User: The target is a nuclear transport factor 2 family protein from Aliagarivorans.

Target sequence: MIPLIETLEERLRLAMLYSDTTELSELLADDLVFTNHLGQRMDKLQELDFHRERLFLFHNIELEAMQISPIQQAAVVVVTAQISGMFDGEQANGRFGFSRVWVERNGRWQVLVAHSSLITE

Starting minibinder: NKKEREQILAFIFFLLFRAFVNELYKAVRKKIKKTKSKKEKKKLEKEQKEIIRELKRLFMRRLRRLKQ

In silico complex, binder last:
Amino acid sequence: MIPLIETLEERLRLAMLYSDTTELSELLADDLVFTNHLGQRMDKLQELDFHRERLFLFHNIELEAMQISPIQQAAVVVVTAQISGMFDGEQANGRFGFSRVWVERNGRWQVLVAHSSLITE
Amino acid sequence: NKKEREQILAFIFFLLFRAFVNELYKAVRKKIKKTKSKKEKKKLEKEQKEIIRELKRLFMRRLRRLKQ
């Protein structure tokens, strides 16, 4: 299971990096609950709209310290992401901690729950 | 170094901007779900894009002033 989840995480990384909303729609559950660093709850459509609008142009997303905990038909991923890109012509760099729960349903693996925290250190 | 701090500051501004956009998406989607008119849905979508553009301009003006 761990190599499969690593492959899924790489697919997700690339989909976010290129703002590939078709691939994101495949990888995100229709009932996704994503809680961000401010405690706002967001759904799949909000994530797709964000990427579709090109509000941030990603240059690099580097995943570090990935910890995968498989549990039957699910897997918990804890990972640090170094993100760089362009916000309206300004270079922007930051680090996030992500927690994601992948679930397998009907032969498909999708992110059902995600949480992000800004890392300031 | 100053360049790194400016890049982190820009990322923080982006995150704050994203937070406002998130709430806007929620509000507009609720109105669109209750609307049967195709014309009114298009008007709401156009208004959403206008608000996002204005918010971005406001955030970028402030960011650029802080970097000076």

All structures and binding effects here are computed, not measured.

The first step edits the binder's first helix with F17E and Y25F. F17 rests against the target's L55 and F87, and Y25 against its D49. How is the interaction predicted to change?

Expert: It is greatly diminished, with no reliable placement on the target. A charge beside greasy L55 and F87 is the likelier cause, though the edits come together. The starting design remains the template, which only an improvement replaces.

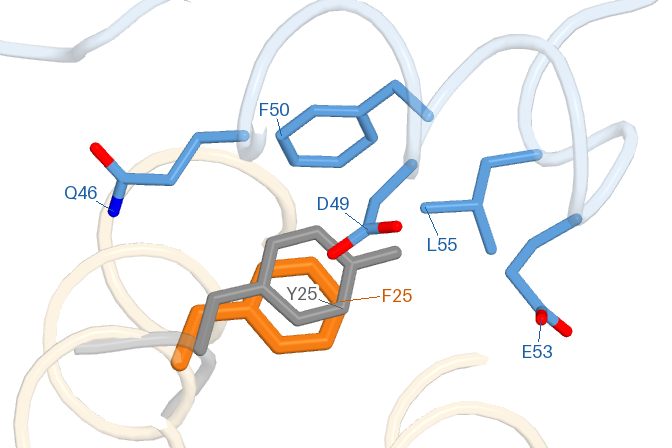
Y25F near the target's D49 and F50, with the old side chain gray, the new one orange and target residues blue. Each close-up shows one of several predicted models, with close polar atoms joined by dashes; the text follows the consensus of the predictions, so the two can differ.

User: Next are I8N and L15Y. I8 grazes the target's N93, while L15 sits against its H37, F96 and L118. What happens to predicted recognition?

Expert: It worsens. N8 hydrogen-bonds to the backbone of target N93, but Y15 loses L118, and binder F11 loses target F56. Tyrosine may be too bulky here.

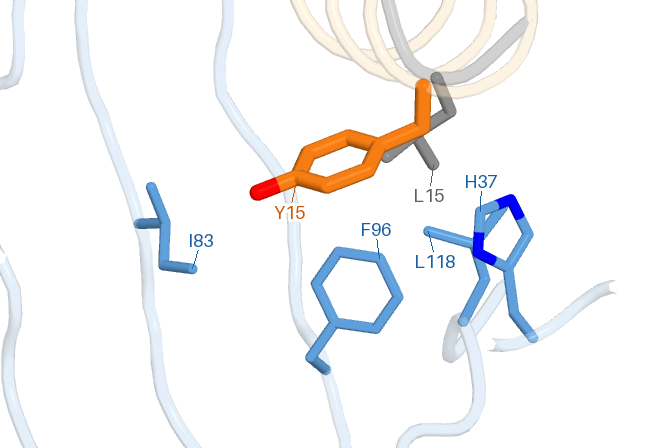
L15Y beside the target's H37, F96 and L118.

User: N22 hydrogen-bonds to the target's Q40, touches its M42 and makes a backbone hydrogen bond to its Q46. True or false: N22M is predicted to bind less tightly than the template.

Expert: False; it is predicted to bind more tightly. M22 keeps the backbone bond and lies against the target's M42, Q46 and F50. That nonpolar packing probably outweighs the lost Q40 bond. N22M joins the template.

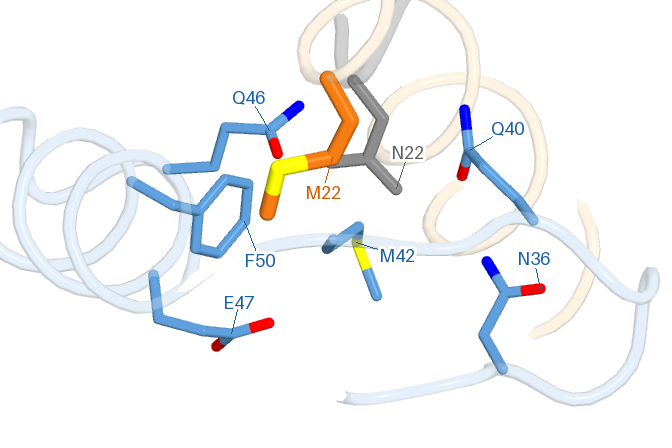
N22M among the target's M42, Q46 and F50.

User: F14 nestles among the target's F50, F56 and F87, while R18 pairs with its E47 and touches F50. True or false: F14R with R18A makes a weaker binder in the model.

Expert: True, it is predicted to be far weaker, and no dependable complex emerges. Putting a charge in an aromatic cluster and removing a salt bridge could each be costly.

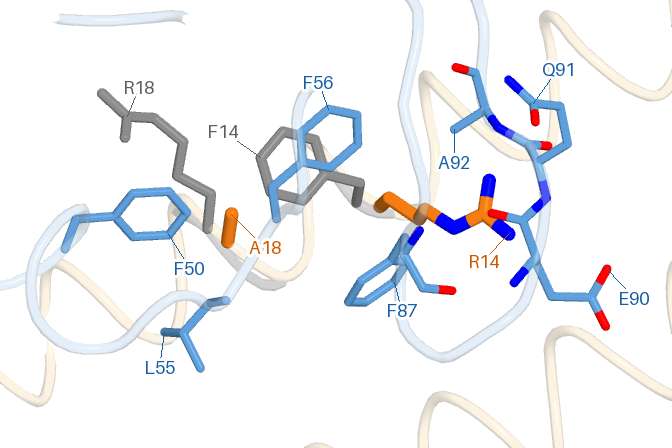
F14R and R18A, laid onto the earlier design's pose, near the target's F50, F56 and F87.

User: A19 makes a backbone hydrogen bond to the target's Q40, and Y25 now contacts its Q46, D49 and F50. How do A19T and Y25N alter the modelled interaction?

Expert: It is sharply diminished. T19 touches the target's L38 and Q40 but loses the bond, while N25 only hydrogen-bonds to its E53. Losing the ring's broad contact may explain part of this.

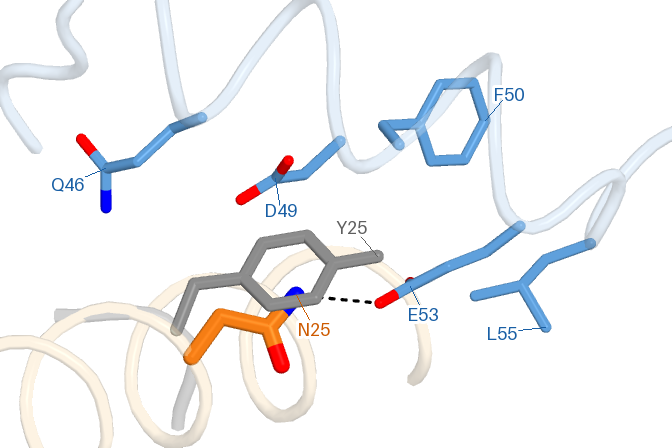
Y25N near the target's D49, F50 and E53.

User: R18 pairs with the target's E47, and R64, on the binder's second helix, with its D88 and E90. How do R18F and R64K affect predicted recognition?

Expert: Recognition worsens. F18 meets the target's M42 and F50, and K64 only brushes its E90. The new packing apparently cannot repay the lost salt bridges.

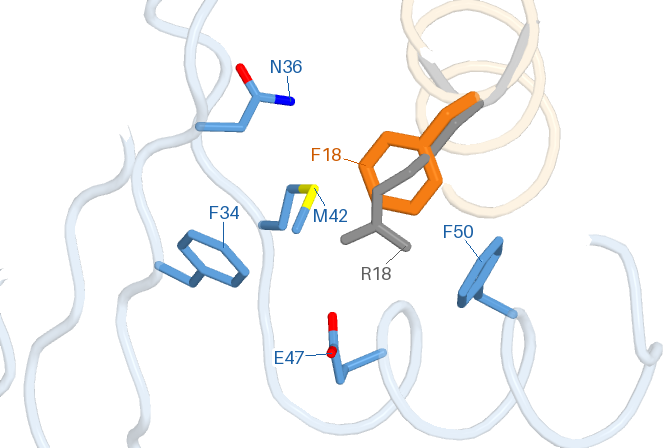
R18F beside the target's M42, E47 and F50.

User: F14L changes the ring among the target's F50, F56 and F87, and A19M the small residue beside its Q40. True or false: this variant is expected to bind less tightly.

Expert: True, far less tightly by prediction, and its position is unresolved. Leucine may underfill the aromatic cluster, or methionine may crowd the target's loop.

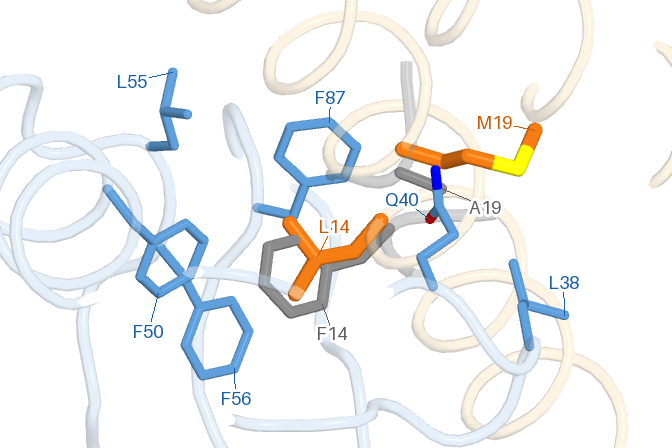
F14L and A19M with the target's L38, Q40, F50, F56 and F87.

User: I12 skims the target's L118, and M22 lies against its M42, Q46 and F50. True or false: I12V with M22N weakens predicted binding.

Expert: True, the binder is predicted to be weaker. V12 still skims L118, but N22 gives up the packing against Q46 and F50. This fits the earlier gain from methionine.

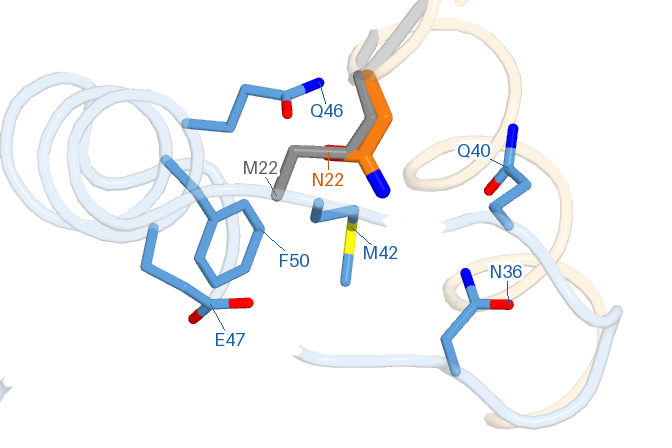
M22N among the target's M42, Q46 and F50.

User: On the first helix, E6 has no lasting target contact and I8 grazes the target's N93. What do E6D and I8R do to the computed interaction?

Expert: It is enhanced, and both edits enter the template. D6 still makes no lasting contact and R8 only grazes N93. Binder Q7 gains target A92, but the contacts do not really explain the improvement.

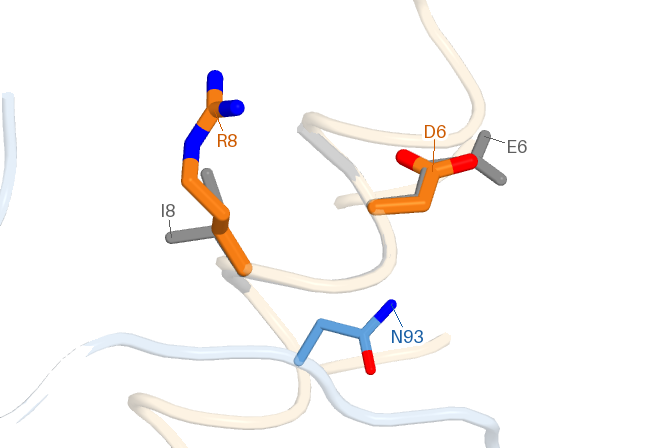
I8R and E6D, with the target's N93.

User: R8 grazes the target's N93, while E23 touches and hydrogen-bonds to its Q40. How do R8Y and E23T change modelled recognition?

Expert: It worsens. T23 keeps the bond and Y8 reaches target L118, but the binder's Q7, F11 and L15 lose the target's A92, F56 and L118, respectively. The new ring may unsettle its neighbours.

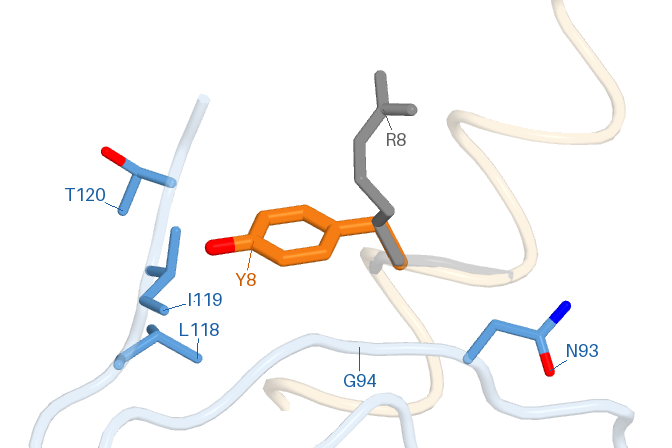
R8Y near the target's N93 and L118.

User: R29 touches the target's L45 and pairs with its D49, while I52, on the second helix, touches its L55. True or false: R29N with I52W is predicted to bind less tightly.

Expert: True, predicted binding falls steeply. N29 loses steady contact, W52 merely brushes target E53, and binder V21 leaves target L55. Both the missing salt bridge and tryptophan's bulk could contribute.

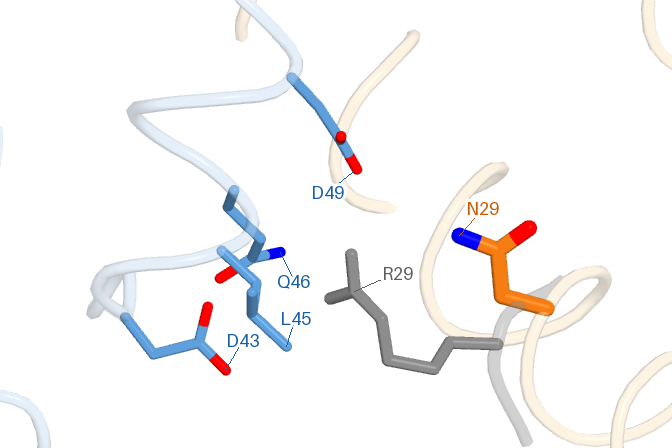
R29N near the target's L45 and D49.

User: R57, on the second helix, makes no sustained target contact. True or false: R57K makes a weaker binder in the model.

Expert: False; predicted binding barely shifts, and the template stays. K57 also stays clear of the target and keeps the charge, which probably explains the tolerance.

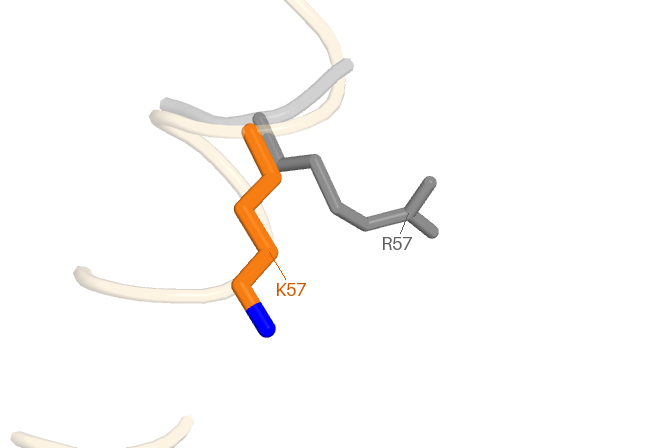
R57K, with no target residue close enough to be drawn.

User: F11 fills a patch including the target's F56, I83, F96 and L118, and F14 sits among its F50, F56 and F87. How do F11S and F14V alter the predicted interaction?

Expert: It is severely diminished, with no trustworthy binding arrangement. Such small side chains probably leave the hydrophobic core of the interface unfilled.

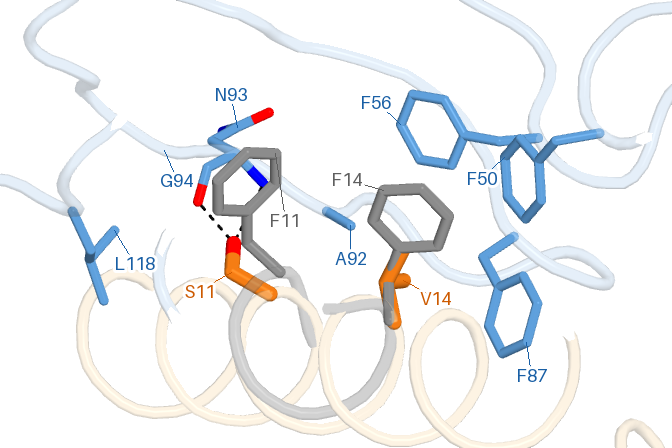
F11S and F14V near the target's F50, F56, F87 and L118.

User: Y25 contacts the target's Q46, D49 and F50 and hydrogen-bonds to its E53. K67, near the binder's end, pairs with its E90. How do Y25F and K67M affect predicted recognition?

Expert: Recognition improves, and both edits join the template. F25 lies against the target's D49, F50 and E53, while M67 hardly reaches its E90. Binder K49 gains a salt bridge to E53, perhaps freed by the missing hydroxyl, though neither edit can be credited alone.

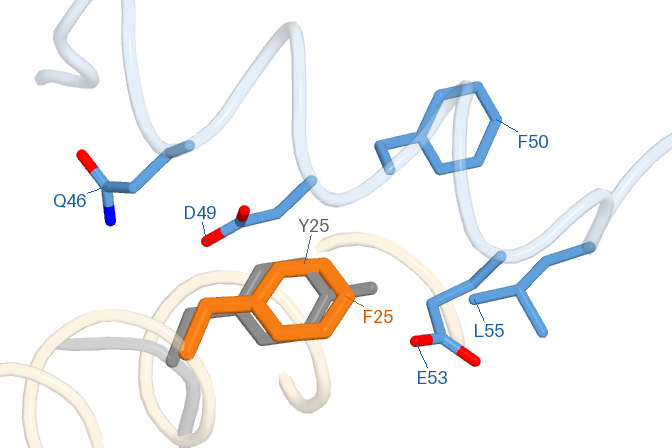
Y25F beside the target's D49, F50 and E53.

User: F17 rests against the target's L55 and F87. True or false: F17K is expected to bind less tightly than the template.

Expert: True, much less tightly by prediction, with no credible docking. This lone edit, together with F17E earlier, suggests that the greasy patch rejects either charge.

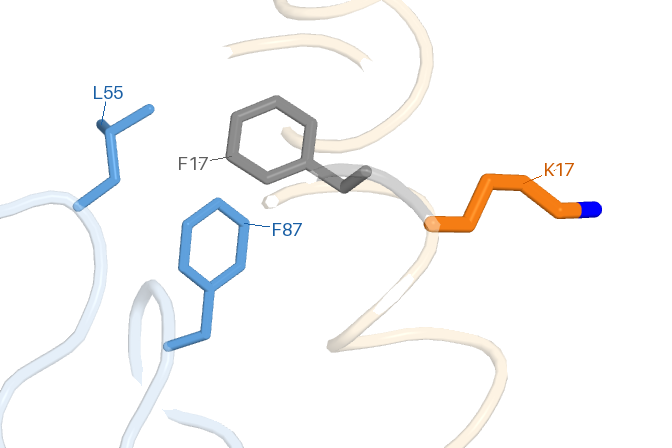
F17K beside the target's L55 and F87.

User: F25 lies against the target's D49, F50 and E53, and R29 touches its L45 and pairs with D49. True or false: F25M with R29L weakens predicted binding.

Expert: True, it is predicted to be much weaker. M25 retains only D49, L29 loses steady contact, and binder K49 loses its bridge to target E53. Both the ring and the arginine plausibly matter.

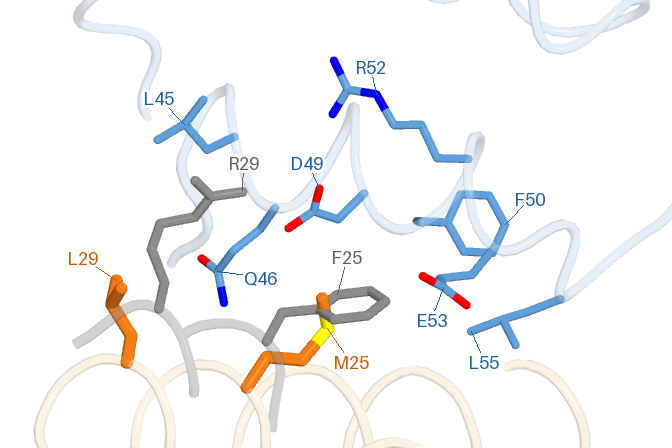
F25M and R29L near the target's L45, D49, F50 and E53.

User: Which design comes out best, and what does this target want?

Expert: The template carrying E6D, I8R, N22M, Y25F and K67M, whose predicted binding is far better than the starting design's.

Final sequence: NKKERDQRLAFIFFLLFRAFVMELFKAVRKKIKKTKSKKEKKKLEKEQKEIIRELKRLFMRRLRRLMQ

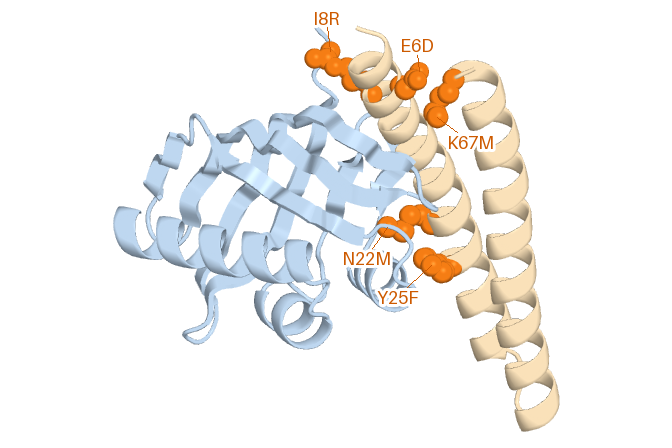
The final complex, target pale blue and binder pale orange, with side chains that differ from the start as orange spheres.

The predictions favor a hydrophobic face on the binder's first helix. The rings of F11, F14 and F17, with L15, cover the target's F50, L55, F56, F87, F96 and L118. Methionine at binder position 22 and a ring at 25 extend that packing around target F50.

At the rim, they favor keeping the binder's R18, R29 and R64 opposite the target's E47, D49 and D88/E90, although these were only changed in paired edits.

They disfavor charge at binder position 17. Less certainly, they also disfavor charge at 14, smaller side chains at 11, 14 or 25, and added bulk at 15, 19 or 52.